The target is a HepT-like domain-containing protein from Synergistales: MKPSHLESLSNLLRKNRETLSSLERALKMPEWNEFETMGIGVLLSDVYQGVEQILVLLIEKVHSRKLPKDESWHDNLLSAARRMSLYPDEIKRDLRGMLRYRHVQRHGYGIDLDGDRIRKNAPEAAKAYVVFEAHLLDKYPEIKDILSSS

The starting design is a 67-residue minibinder: MKKIKVSKKKQKELIKQAKERIKEIKNEGDKELAQSLIDIQIKAMELAGFSEEKLKKVRKELEEILN

Backbone model:
């Protein structure tokens, strides 16, 4: 892996860890006001965007593969990532849900102020992300050394 | 979902509420949660249409409360 790609990937992983830590702290609060609910929903969306950015970096930059840019973008991304063993099959459904939810959130198809839905989805996203990251660290051990040295 | 229109008066009220919330959590001794809550408040303000210039100023003010 080129040093510049390794640095970019390590930065994405560190940012995702920080976002996830903030999300987990927020989940310990017994209640959220409406404004906090909006911001926590953005944190959840940022975790999803981080997963997408990591996969795109690995596929297009590290492995020099071109992804079709059409209305099936997220399915194309997940299929290519699966063929390259970038995530274990057990979390495929979770990753698909993340990418589809994040797309709606980013393009302004309404931020859902449903705190109950966020509270249900965030722990599942956190678990899936932990599995995803562990898989990447096993596949690319050079990332592990860089993240440990900070 | 309803788009939020945020007036200048409402922006001031949201900033005040955010500052009070950060002070409360800091006074309870959970500095890490208070820092996370700053990030949460800034993301909500961005979604509510605060300008980038205003967000930068508000973040600095919230971080000053934490320190």
């Amino acid at each position: 892996m080129k040093p510049s790609h390794l640095e970019s990937l390590s930065n994405l992983l560190r940012k995702n860890r920080e976002t996830l830590s903030s999300l987990e702290r927020a989940l310990k609060m017994p209640e959220w006001n409406e404004f906090e609910t909006m911001g926590i929903g953005v944190l959840l969306s940022d975790v999803y965007q981080g997963v997408e950015q990591i996969l795109v970096l690995l596929i297009e930059k590290v492995h020099s593969r071109k992804l079709p840019k059409d209305e099936s973008w997220h399915d194309n991304l997940l299929s290519a990532a699966r063929r390259m063993s970038l995530y274990p099959d057990e979390i495929k459904r979770d990753l698909r849900g993340m990418l589809r939810y994040r797309h709606v959130q980013r393009h302004g198809y309404g931020i859902d102020l449903d705190g109950d839905r966020i509270r249900k989805n965030a722990p599942e996203a956190a678990k899936a992300y932990v599995v995803f990251e562990a898989h990447l660290l096993d596949k690319y051990p050079e990332i592990k050394d860089i993240l440990s040295s900070s | 979902m309803k788009k939020i229109k945020v007036s200048k008066k409402k922006q001031k009220e949201l900033i005040k509420q955010a500052k009070e919330r950060i002070k409360e959590i800091k006074n309870e001794g959970d500095k890490e949660l208070a820092q996370s809550l700053i990030d949460i408040q800034i993301k909500a303000m961005e979604l509510a249409g605060f300008s980038e210039e205003k967000l930068k100023k508000v973040r600095k003010e919230l971080e000053e409360i934490l320190n």

The site is mostly helical. Target residues F35, M38, G39, I40, V42 and L43 form a largely nonpolar surface, joined by M29 and I111 from loops and by the charged R25, E34, E36 and D46. The binder meets this surface with I40, A44 and L47 of its second helix, while its E32 and K43 form salt bridges with target R25 and D46, respectively. From the binder's first helix, L14 touches target F35 and R21 pairs with target E36.

All structures and outcomes here come from computation, not measurement. Each trial makes a substitution in the working design, the best binder so far, and is judged against it.

## Trial 1: I40V

With I40V, predicted affinity for the target worsens sharply. Binder I40, in the second helix, lies against target E36, G39, I40 and L43, and the valine variant cannot be placed reliably on the target. Glycine leaves a hollow in a helix surface, so isoleucine's extra carbon may be needed to fill the space over target G39.

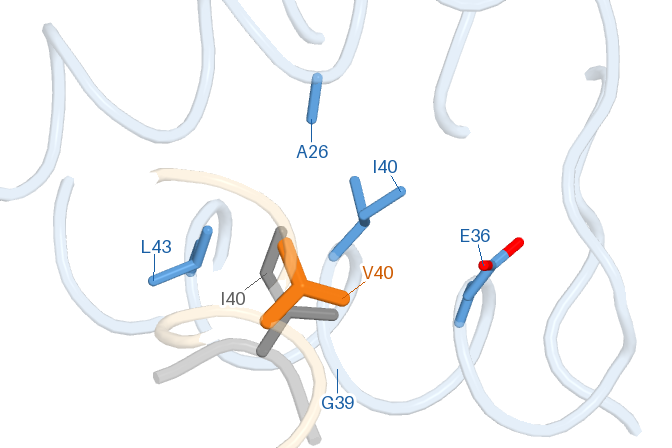
I40V beside target E36, G39, I40 and L43, with the old side chain gray, the new one orange and target residues blue. Only one of the repeated predictions is pictured each time, with dashes for its possible hydrogen bonds; the text counts only contacts that most of the models share.

## Trial 2: M1L

Binding after M1L is predicted to be about the same. In the binder's opening loop, leucine rests on target I111 just as methionine does, so either nonpolar side chain seems to serve. The working design keeps M1.

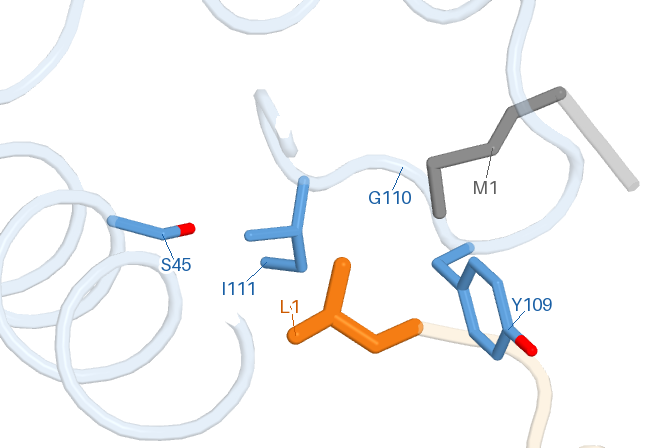
M1L near target Y109 and I111, with the old binder laid onto the new pose.

## Trial 3: M45T

In the M45T variant, the binder's modelled hold on the target is essentially unchanged. Threonine preserves this second-helix position's contact with target F35. Elsewhere, binder I4 gains contact with target Y109 and L113, and binder K10 forms a salt bridge with target E34. These additions bring no clear benefit, and M45 stays.

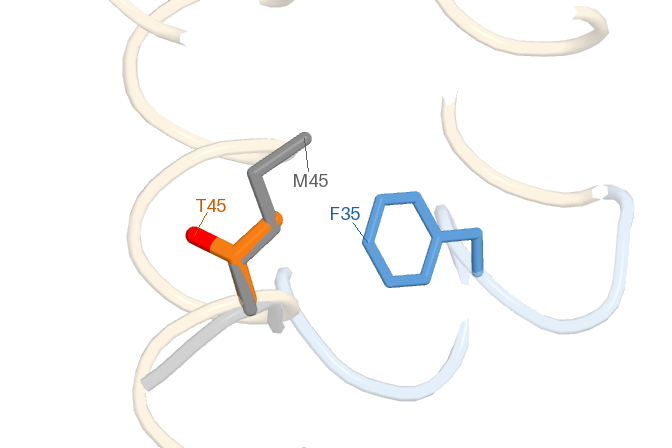
M45T beside target F35.

## Trial 4: R21K

The prediction for R21K is a large setback. Arginine reaches from the first helix to lie against target E36 and form a salt bridge, whereas lysine yields no dependable binding arrangement. Both are positive, so charge alone appears insufficient. Arginine's longer reach and flat, hydrogen-bonding guanidinium group probably matter.

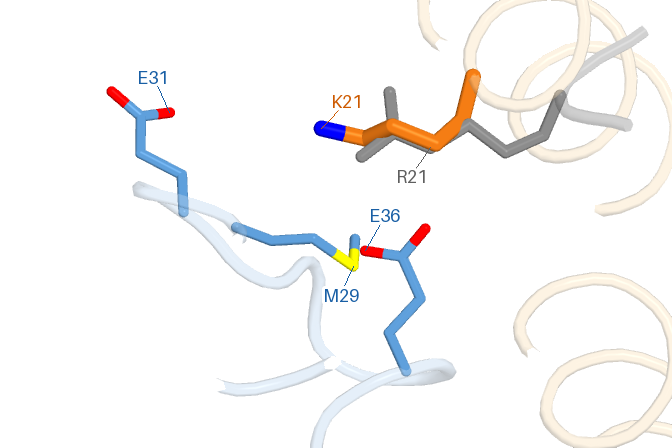
R21K with target M29, E31 and E36.

## Trial 5: L47F

With L47F, computed affinity is roughly maintained. Leucine in the second helix touches target M38 and I111, and phenylalanine keeps both while also reaching target V42 and Y109. There seems to be room for a ring here, but touching more residues earns no clear advantage. L47 stays.

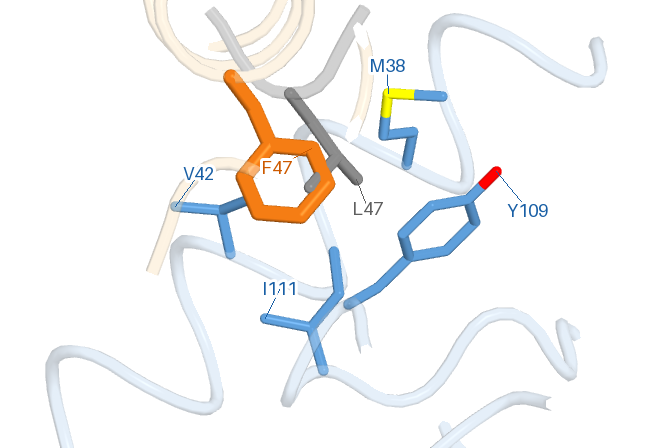
L47F among target M38, V42, Y109 and I111.

## Trial 6: L14A

Binding after L14A is predicted to be stronger. Alanine retains this first-helix position's contact with target F35, while binder A48 gains contact with the same ring and binder R21 with target M29. Removing the branched leucine may let the helices settle more comfortably on the site. L14A enters the working design.

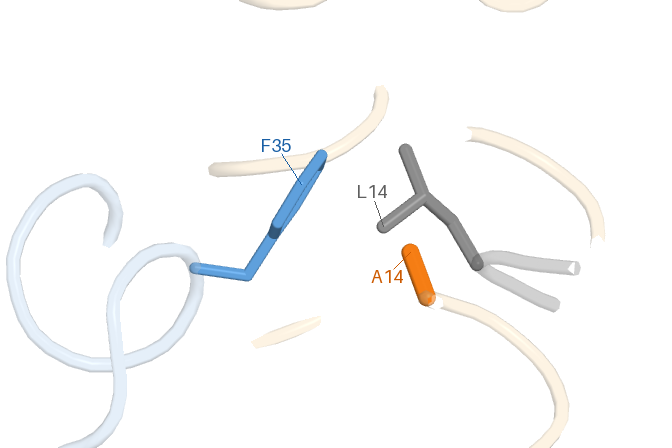
L14A beside target F35.

## Trial 7: S36R

In the S36R variant, the binder's predicted hold is far weaker. Serine in the second helix hydrogen-bonds to target S22 and R25. Arginine bonds to target S21 and S22, but brings its positive charge close to target R25. Binder R21 gains a backbone hydrogen bond to target E31, yet binder R21, I40 and M45 lose their respective contacts with target M29, E36 and F35. Bulk and repulsion plausibly unsettle the interface together.

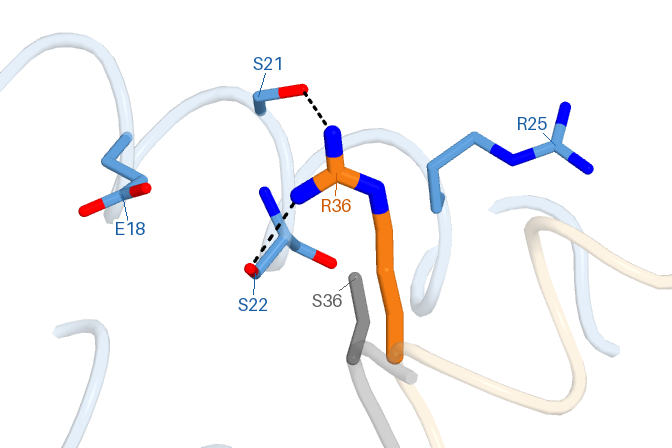
S36R with target S21, S22 and R25.

## Trial 8: S36H

S36H amounts to a major predicted setback. Serine's hydrogen bonds to target S22 and R25 give way to a complex too uncertain to interpret. Histidine is usually neutral, which suggests that bulk can cause trouble here even without a positive charge. S36 stays.

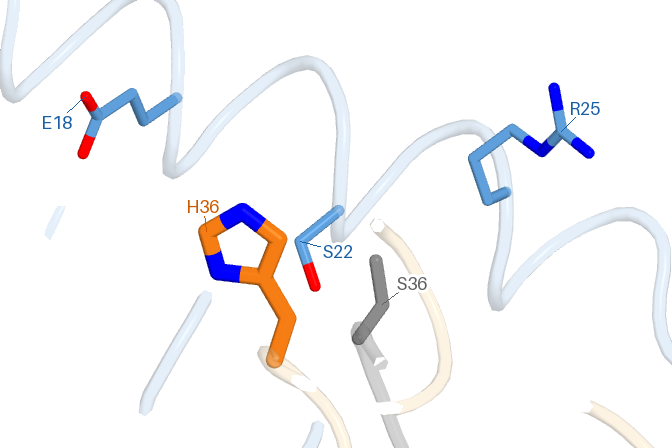
S36H with target E18, S22 and R25.

## Trial 9: Q41H

With Q41H, predicted affinity improves. Glutamine in the second helix only grazes target N33, F35 and E36, whereas histidine sits against target E36 and hydrogen-bonds to it. Target F35 also gains binder Q17 as a neighbour and loses binder M45 and A48. The rigid ring may present its hydrogen-bonding group more steadily than flexible glutamine does. Q41H joins L14A in the working design.

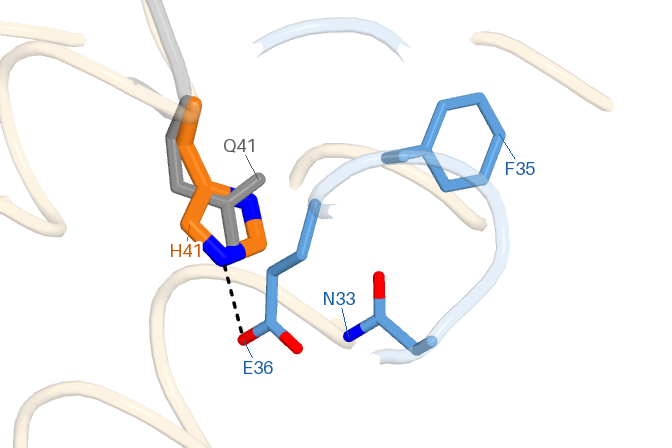
Q41H beside target N33, F35 and E36.

## Trial 10: R21Y

Binding after R21Y is expected to be far weaker. Binder R21 now lies against target M29 as well as pairing with target E36, and the tyrosine variant has no trustworthy placement. Tyrosine offers a flat surface without the charge, and lysine the charge without the flat group, so this position may need both.

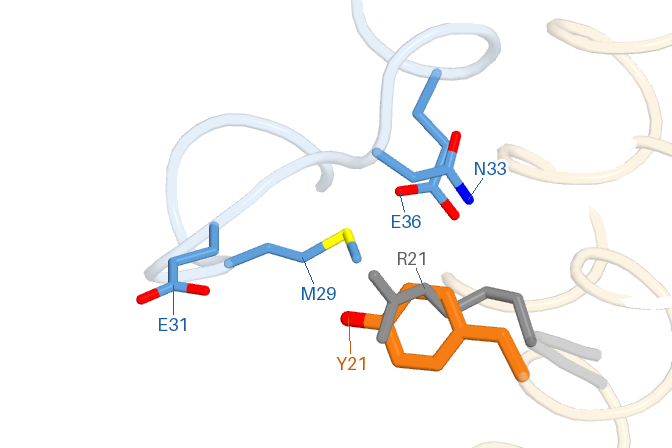
R21Y near target M29 and E36, with the variant laid onto the earlier design's pose.

## Trial 11: Q17L

In the Q17L variant, the binder's computed hold is about unchanged. Glutamine in the first helix hydrogen-bonds to target N33 and touches target F35, while leucine keeps only the ring contact. Either the hydrogen bond contributes little or nonpolar packing makes up for it. Q17 stays.

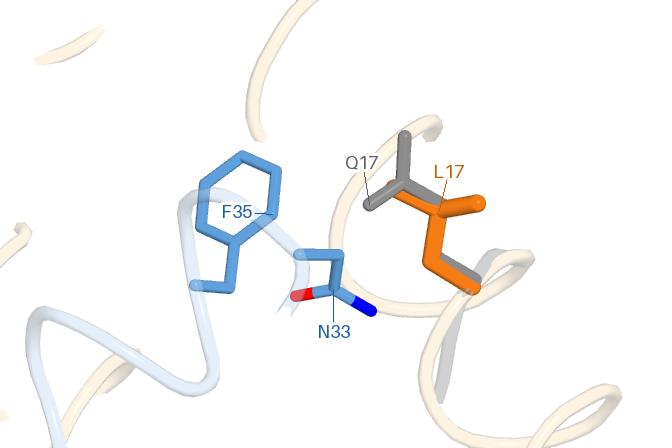
Q17L with target N33 and F35.

## Trial 12: A14K

The prediction for A14K is a neutral change. Lysine keeps alanine's contact with target F35 and adds a salt bridge to target E34. Binder M45, A48 and F50 come into contact with target F35, while binder Q17 leaves it. Since a long side chain is tolerated, the earlier gain from L14A may reflect removing leucine's particular shape more than its size. A14 stays.

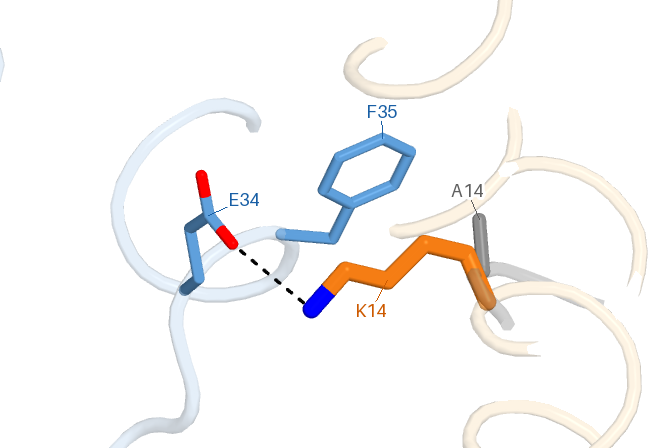
A14K beside target E34 and F35.

## Trial 13: I40R

With I40R, modelled affinity worsens greatly. Arginine still touches target G39 and L43, but trades target E36 and I40 for V42, a hydrogen bond to T19 and a salt bridge to D46. The binder shifts. Its I4 and D30 gain target I111 and R25, respectively, but its K10 loses the salt bridge to target E34, and its Q17 and E32 no longer rest on target F35 and R25. New polar contacts apparently cannot replace isoleucine's fit, and I40 stays.

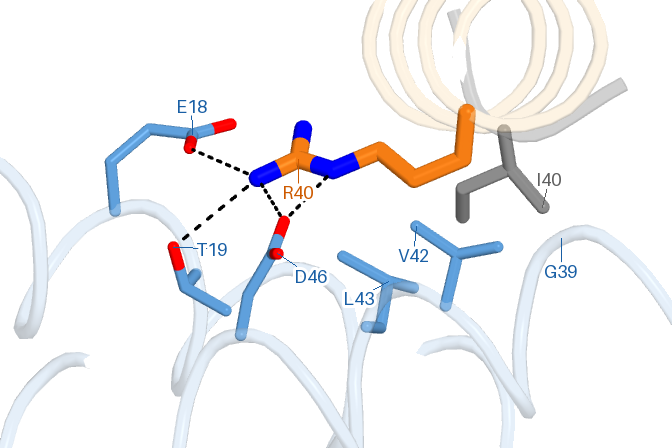
I40R near target T19, G39, V42, L43 and D46, with the old binder laid onto the new pose.

## Trial 14: A44Q

Binding after A44Q is predicted to be much weaker. Alanine's methyl group tucks from the second helix against target F35 and M38. With glutamine, no reliable complex emerges, perhaps because the longer polar side chain keeps the helices from approaching closely. A44 stays.

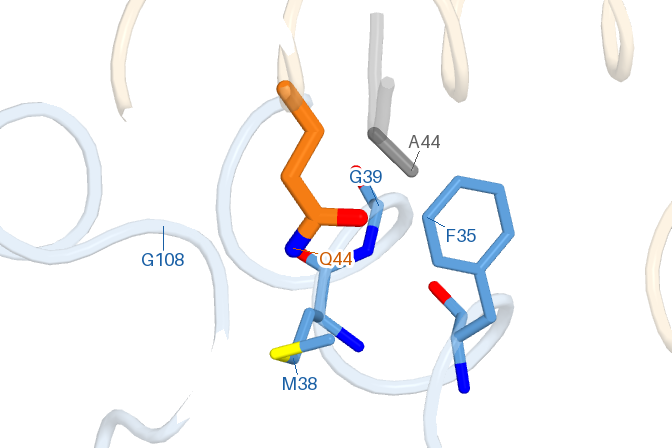
A44Q among target F35, M38, G39 and G108.

## Trial 15: S36D

In the S36D variant, the binder's expected hold is about the same. Aspartate keeps serine's hydrogen bond to target S22 and forms a salt bridge with target R25, but binder E32 loses its own bridge to that arginine. The exchange may simply cancel out. Alongside S36R and S36H, this suggests that short polar side chains suit the position. S36 stays.

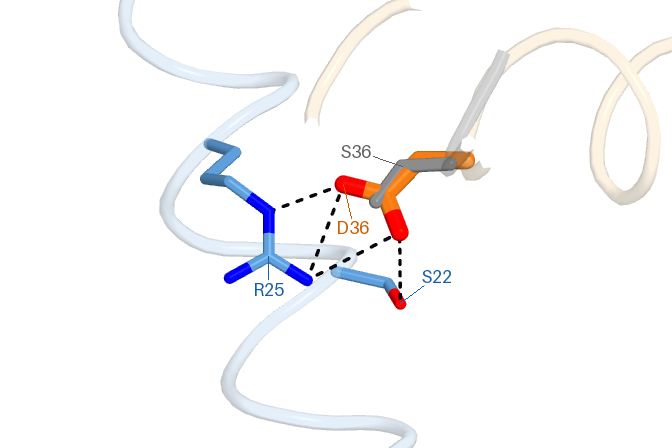
S36D with target S22 and R25.

## Trial 16: K2Q

K2Q comes out as a neutral change in the prediction. Lysine in the opening loop only brushes target G108, and glutamine makes no consistent contact, so there seems to be little at stake. K2 stays.

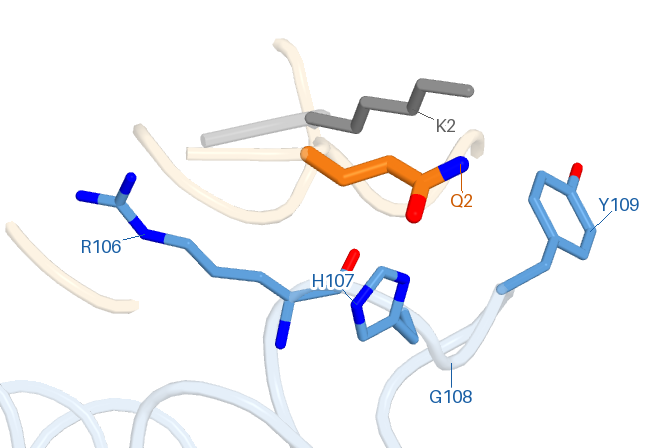
K2Q near target R106, H107, G108 and Y109.

## Trial 17: A44E

With A44E, predicted affinity falls steeply. Alanine's close contact with target F35 and M38 again gives way to an uncertain placement. Burying a charge could add a penalty, but neutral glutamine also fares badly, so size or polarity is the likelier shared cause. A44 stays.

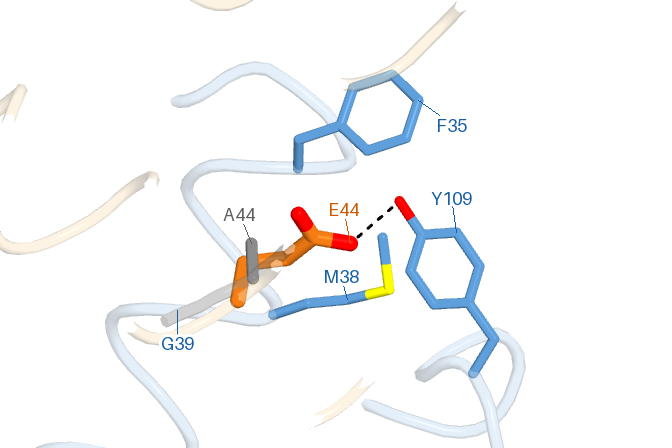
A44E among target F35, M38, G39 and Y109.

## The resulting design

The best design is L14A+Q41H: MKKIKVSKKKQKEAIKQAKERIKEIKNEGDKELAQSLIDIHIKAMELAGFSEEKLKKVRKELEEILN

Its predicted binding is far better than that of the starting design, and its interface is modelled with confidence.

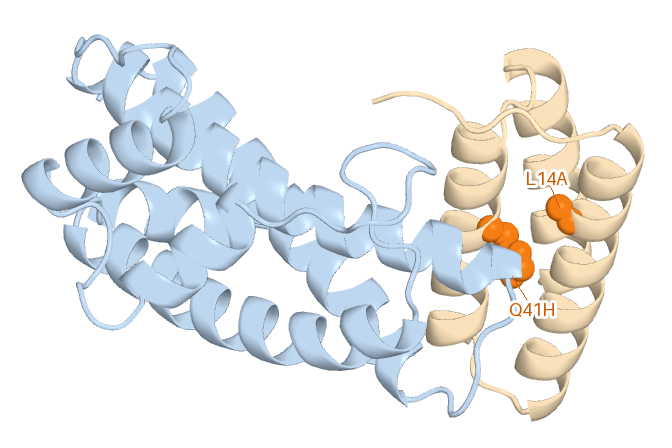
The whole final complex, with the target pale blue, the binder pale orange and the changed side chains, A14 and H41, as orange spheres.

## What the target wants

The predictions favor a closely fitted nonpolar center on the binder's second helix, with isoleucine at 40 over target G39 and alanine at 44 against target F35 and M38. Beside it, they favor arginine at binder position 21 and histidine at 41, both engaging target E36. Binder position 36 does best with a short polar residue, serine or aspartate, facing target S22 and R25. At binder position 14, next to target F35, alanine is preferred to leucine, and lysine does about as well as alanine.

Binder positions 1, 2, 17, 45 and 47 each tolerate the one substitution tried, without clear gain. The changes to avoid, according to the predictions, are shortening or charging binder I40, replacing A44 with a longer polar residue, putting a bulky or positive side chain at 36, and giving up R21, even for lysine.